# Changes to a nanobody against a Sphingomonas cytoskeletal protein

The target was the polymer-forming cytoskeletal protein from Sphingomonas.

Target sequence: MGVSEQYRATLVMDHDGELGGRVMGDVVVRRGCRVRISAMVAGDLRVEQGAEAEVSGLIAGRIWQDGGRVLVAGPA

Starting nanobody, numbered sequentially along the chain: QVQLVESGGGLVQAGDSLRLSCAASGRTSSSYIMGWFRQALGKEREFVAVIRWSSGSTYYTDSVKGRFTISRDNAKNTVYLQMNSLKPEDTAVYYCARGRSLSVGYLVAENYMDYWGQGTQVTVSS

All structures and changes in binding described here were computed, not measured.

## Design 1: Tyr106Pro

Tyr106, in the binder's CDR3, lay against target Val12 and hydrogen-bonded to it backbone to backbone. Once proline was introduced, the nanobody became a weaker predicted binder than the starting design, which remained the reference. No reliable pose emerged. Proline lacks both an amide hydrogen and an aromatic ring, so strand pairing and packing may both have suffered.

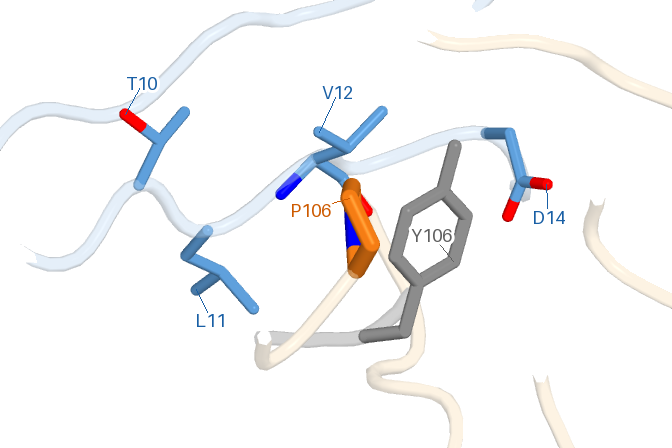
Tyr106Pro laid onto the reference pose, with the old side chain gray, the new one orange, and target Thr10, Leu11, Val12 and Asp14 blue. Here and below, any dashes link polar atoms that lie close in one sampled model; the text counts only contacts that most of the models share.

## Design 2: Tyr106Thr

The same tyrosine beside target Val12 was changed to threonine. The prediction was that binding would weaken, and the binder could not be placed with confidence. Threonine suits a strand and keeps its amide hydrogen, which suggested that the ring itself mattered.

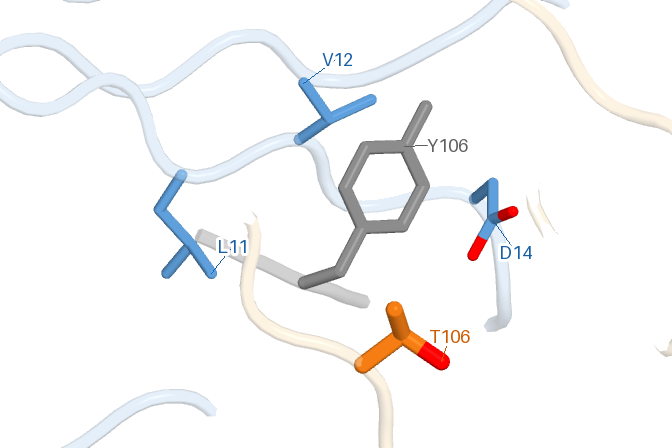
Tyr106Thr laid onto the reference pose beside target Leu11, Val12 and Asp14.

## Design 3: Ser57Glu and Leu107Gly

Ser57 in CDR2, which grazed target Asp14, became glutamate, and Leu107 in CDR3, which rested on target Leu11, became glycine. This variant showed a loss in predicted affinity and gave no dependable pose. Charge repulsion near Asp14 and lost hydrophobic packing were both plausible, but their effects could not be separated.

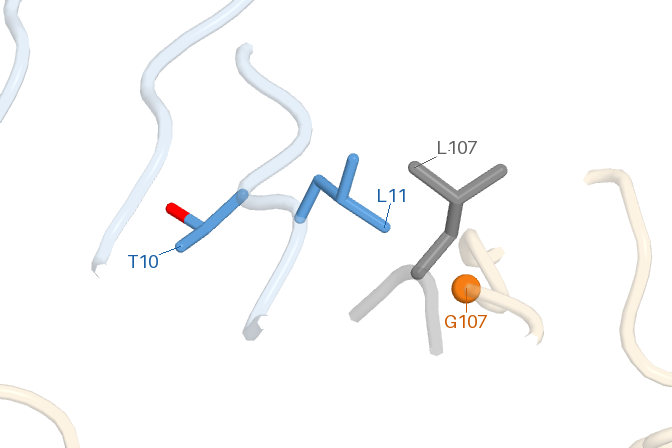
Leu107Gly laid onto the reference pose beside target Thr10 and Leu11.

## Design 4: Thr58His and Tyr59Phe

In CDR2, histidine replaced Thr58, whose backbone hydrogen-bonded to target Arg30, and phenylalanine replaced Tyr59, which covered target Val12 and Val28. Our calculations indicated that the pair disfavored complex formation. The pose was uncertain, leaving open whether the bulkier histidine or the missing tyrosine hydroxyl was responsible.

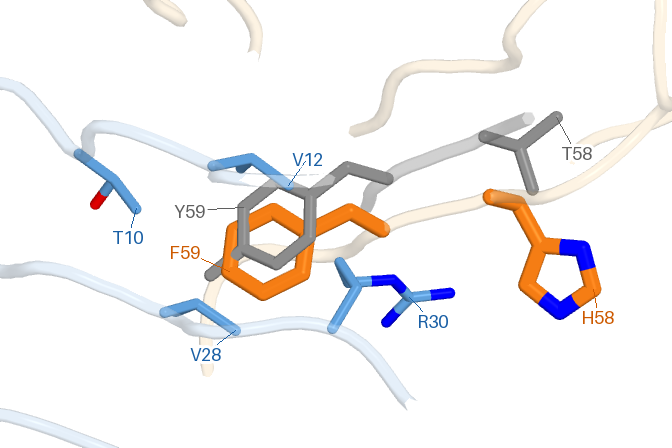
Thr58His and Tyr59Phe with target Thr10, Val12, Val28 and Arg30.

## Design 5: Asn111Asp

Asn111 in CDR3, which only brushed target Tyr7, became aspartate, similar in shape but negatively charged. Tighter binding was computed, and this design became the reference. Asp111 made no persistent contact with the target, so the contacts did not explain the gain.

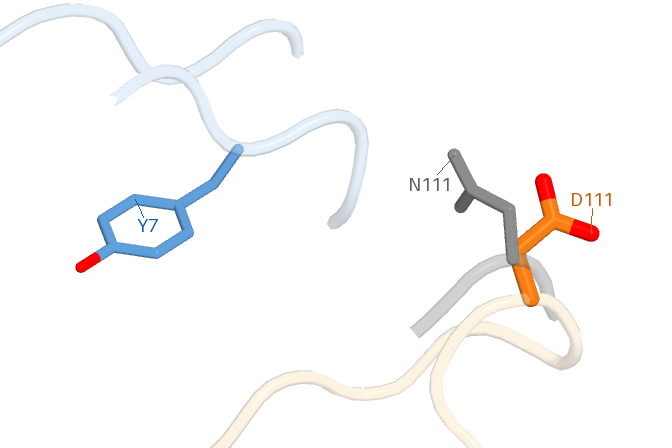
Asn111Asp beside target Tyr7.

## Design 6: Val108Ala

Val108 in CDR3 paired with the backbone of target Thr10 and also leaned against that residue. Once it was trimmed to alanine, the nanobody became a much weaker predicted binder than the reference, without a trustworthy pose. Beta-branched valine favors an extended backbone, and alanine probably supported the pairing less well while offering less surface.

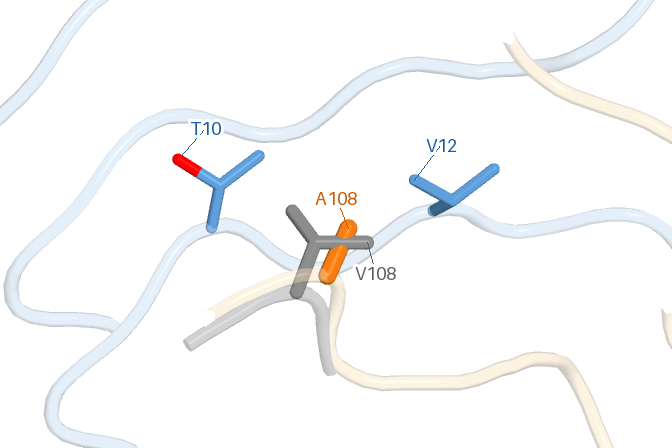
Val108Ala with target Thr10 and Val12.

## Design 7: Ala109Gly

Ala109 in CDR3 sat against target Ala9. With glycine in its place, binding was predicted to improve greatly, and the change joined Asn111Asp in the reference.

Gly109 only skimmed target Arg8 and Ala9, but binder Leu107 gained contact with target Val3 and Ser4, and binder Tyr112 also reached Ser4. Removing the methyl group may have given the loop the room or flexibility to settle against the target's N-terminal segment.

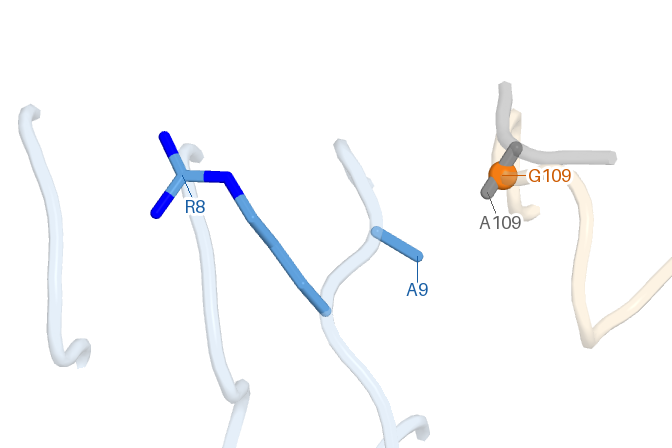
Ala109Gly with target Arg8 and Ala9.

## Design 8: Val104Gly

Val104 in CDR3 touched target Met13 and hydrogen-bonded through its backbone to the backbones of target Asp14 and His15. The glycine variant lost predicted affinity and was set aside.

Gly104 kept only the bond to Asp14. Elsewhere, contacts with target Val3 and Ser4 gave way to others with Met1 and Glu5. A side chain against Met13 probably helped hold this end of the paired backbone in place.

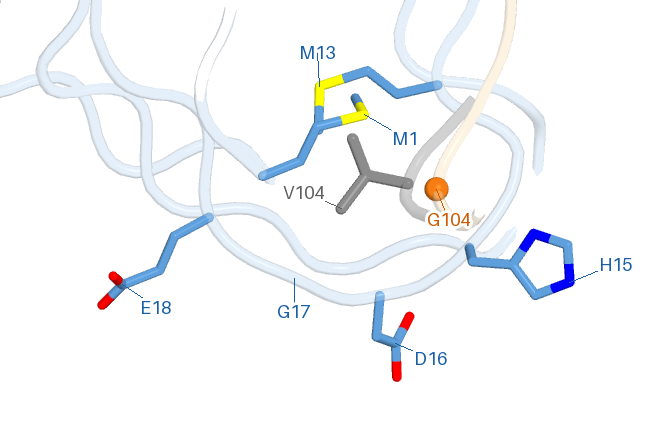
Val104Gly with target Met1, Met13 and His15 through Glu18.

## Design 9: Arg52Asn and Tyr59Ala

In CDR2, Arg52 formed a salt bridge with target Asp14, while Tyr59 lay across target Val12, Val28 and Arg30. Our calculations indicated that changing them to asparagine and alanine, respectively, strongly disfavored complex formation.

Asn52 still hydrogen-bonded to Asp14, and binder Ser55 and Ser57 also engaged it, but Ala59 scarcely reached Arg30, and CDR3 lost some N-terminal contacts. The missing charge pair, the missing ring or both could have accounted for the loss.

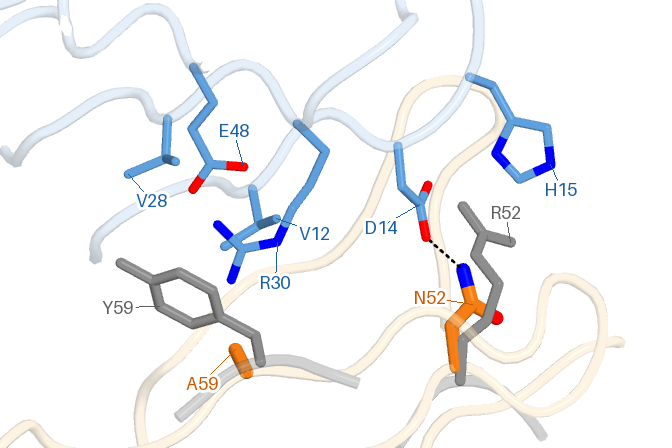
Arg52Asn and Tyr59Ala with target Val12, Asp14, Val28 and Arg30.

## Design 10: Gly109Ala and Tyr112Gln

Gly109, in light contact with target Arg8 and Ala9, reverted to alanine. Glutamine replaced Tyr112 in CDR3, which nestled among target Ser4, Tyr7 and Ala9 and hydrogen-bonded to the Tyr7 backbone. Much weaker binding was computed, with no well-defined pose. Undoing the gain of design 7 probably contributed, and losing the ring may have added to the cost.

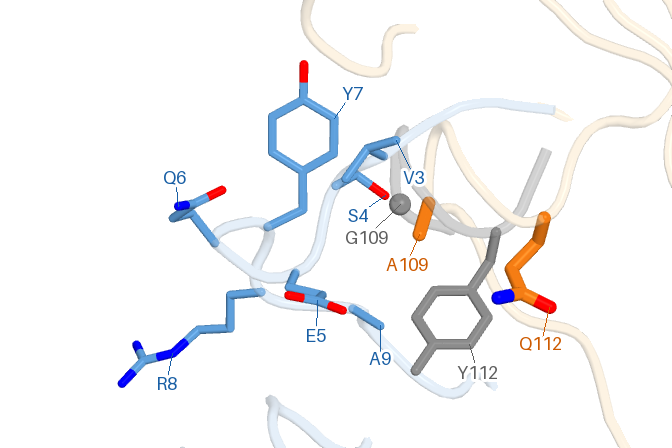
Gly109Ala and Tyr112Gln with target Val3 through Ala9.

## Design 11: Val108Leu and Tyr112Gln

Here Gly109 stayed, while Tyr112, against target Ser4, Tyr7 and Ala9, again became glutamine and Val108, paired with target Thr10, became leucine. Once both changes were introduced, the nanobody became a weaker predicted binder.

Leu108 kept the backbone pairing and pressed against target Thr10 and Val12. Gln112, however, only grazed Ala9, and binder Leu107 let go of target Val3 and Ser4. That pointed toward the lost tyrosine, although neither change was tested alone.

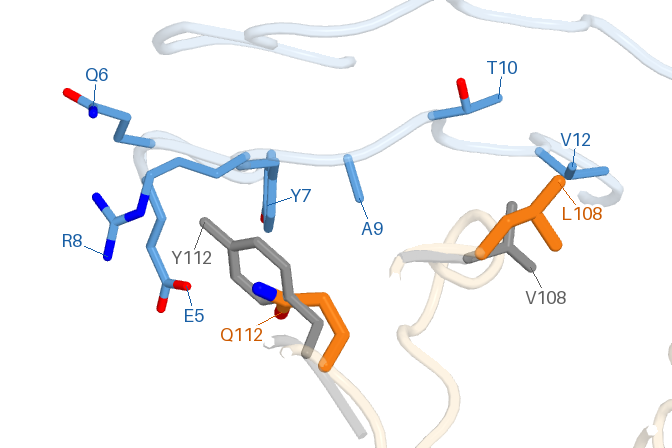
Val108Leu and Tyr112Gln with target Glu5 through Thr10 and Val12.

## Design 12: Tyr59Asp

Binder Tyr59 spanned target Val12, Val28 and Arg30. With aspartate there, binding was expected to weaken sharply, and no convincing pose was found. Despite the nearby arginine, a short, charged side chain was probably a poor cover for the valines, since burying a carboxylate means stripping away its water.

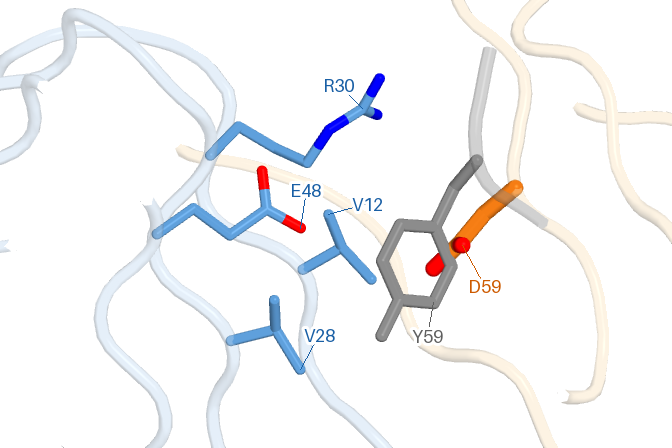
Tyr59Asp with target Val12, Val28, Arg30 and Glu48.

## Design 13: Tyr106Ser and Asp111Ser

Serine replaced both Tyr106, the partner of target Val12, and Asp111, which in the current reference rested against target Tyr7. The variant showed a large loss in predicted affinity, and its placement was unresolved. This fitted the earlier results on removing the ring at 106, though Ser111 may have shared the blame.

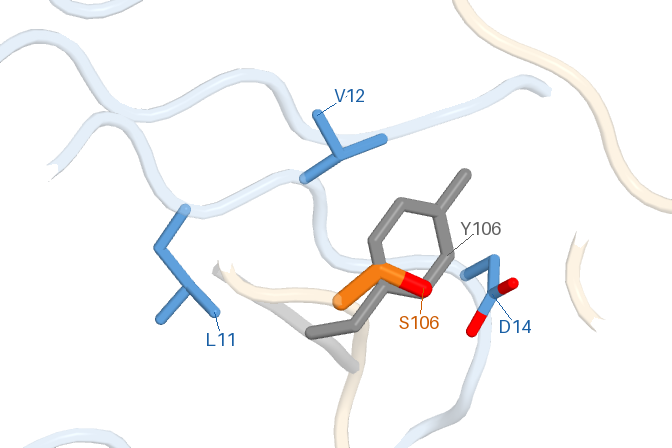
Tyr106Ser with target Leu11, Val12 and Asp14.

## Design 14: Asp111Glu

Binder Asp111, against target Tyr7, was lengthened to glutamate. Our calculations indicated that this disfavored complex formation. Glu111 made only glancing contact with target Arg8, and other CDR3 residues shifted from target Val3 and Ser4 toward Tyr7 and Arg8. Since asparagine had also fared worse than aspartate, the position seemed to prefer short length and negative charge together.

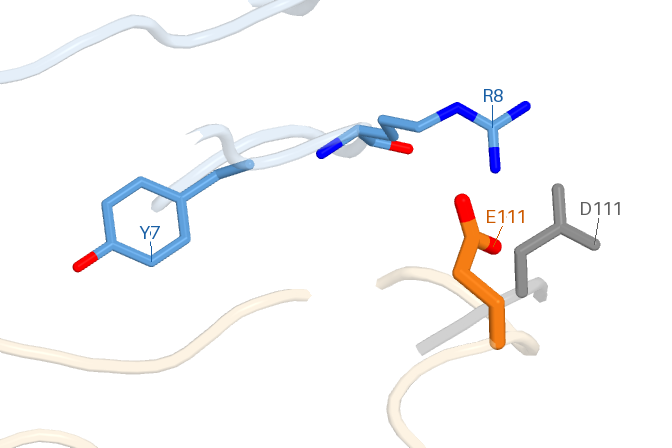
Asp111Glu with target Tyr7 and Arg8.

## Design 15: Tyr106Arg

Binder Tyr106, lying on target Val12 and paired with its backbone, became arginine. Far weaker binding was computed, and the complex could not be modelled reliably. Size alone evidently did not suffice: a flexible, charged chain probably suited the valine less well than a flat ring.

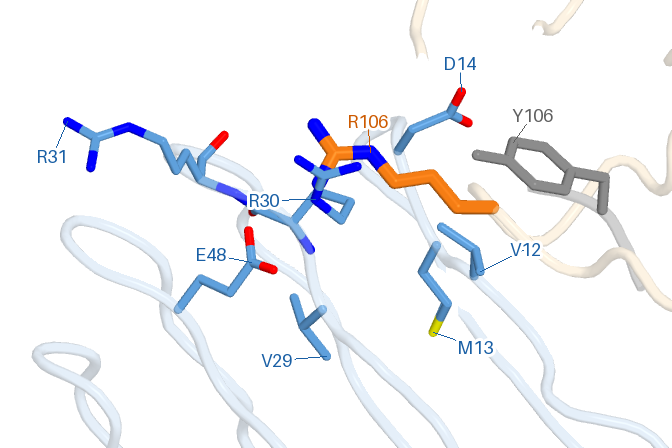
Tyr106Arg laid onto the reference pose near target Val12, Asp14, Arg30 and Arg31.

## Design 16: Ser55Gly and Val104Tyr

Ser55 in CDR2, which had no lasting target contact, became glycine. Val104, touching target Met13 and backbone-bonded to target Asp14 and His15, became tyrosine. Once both were introduced, the nanobody became a tighter predicted binder and took over as the reference.

Tyr104 preserved the backbone bonds and spread across target Leu11, Met13 and Leu19, while Gly55 still made no steady contact. Fuller coverage of that hydrophobic patch was a plausible reason, but an effect of glycine on CDR2 could not be excluded.

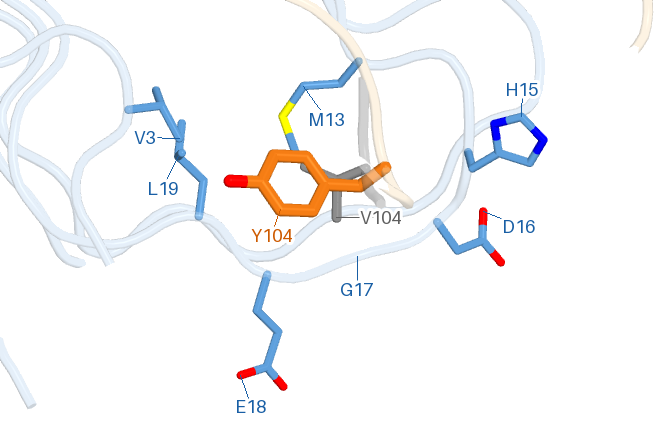
Val104Tyr with target Val3, Met13 and His15 through Leu19.

## Design 17: Tyr104Gly and Tyr106Phe

Glycine replaced Tyr104, which covered target Leu11, Met13 and Leu19, and phenylalanine replaced Tyr106, which touched target Val12 and Asp14. This variant lost predicted affinity and was not kept.

Phe106 retained the tyrosine's contacts. Gly104 held only its backbone bond to Asp14, and binder Arg52 lost touch with target His15. Together with design 8, this made the glycine the likelier cause, though Phe106 was never tested alone.

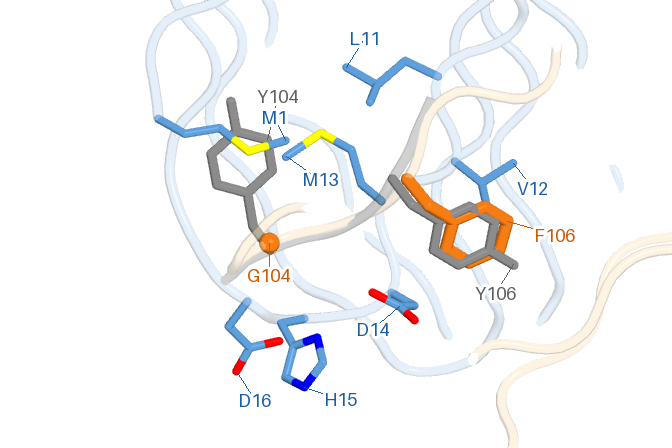
Tyr104Gly and Tyr106Phe with target Met1 and Leu11 through Asp16.

## The best design and what the predictions favored

Design 16 was the best overall, carrying Ser55Gly, Val104Tyr, Ala109Gly and Asn111Asp. Its interface was modelled with confidence, and its predicted binding was far better than that of the starting nanobody.

Final sequence: QVQLVESGGGLVQAGDSLRLSCAASGRTSSSYIMGWFRQALGKEREFVAVIRWSGGSTYYTDSVKGRFTISRDNAKNTVYLQMNSLKPEDTAVYYCARGRSLSYGYLVGEDYMDYWGQGTQVTVSS

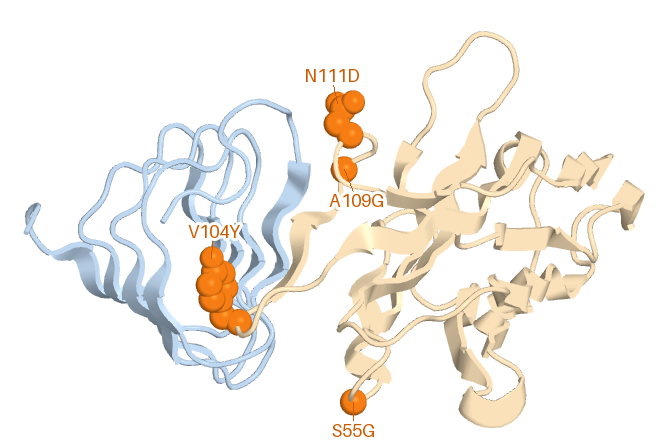
The final complex, with the target pale blue, the binder pale orange and the side chains that differ from the start as orange spheres.

The predictions favored a CDR3 that ran alongside the target like an added strand, with binder positions 104, 106 and 108 bonding to the backbone of target Asp14 and His15, Val12, and Thr10, respectively. The preferred side chains were tyrosine at 104 over target Leu11, Met13 and Leu19, an aromatic ring at 106, and nonpolar leucine and valine at 107 and 108. Beyond them, glycine at 109, a short acid at 111 and tyrosine at 112 suited the target's N-terminal segment. In CDR2, the favored designs kept Arg52 opposite target Asp14 and the ring of Tyr59 over target Val12 and Val28.

The changes to avoid, by these predictions, were glycine at 104, proline, threonine or arginine at 106, alanine at 108 or 109, glutamate at 111 and aspartate at 59. Replacing binder Arg52, Leu107 or Tyr112 also looked costly, although that evidence came only from paired changes.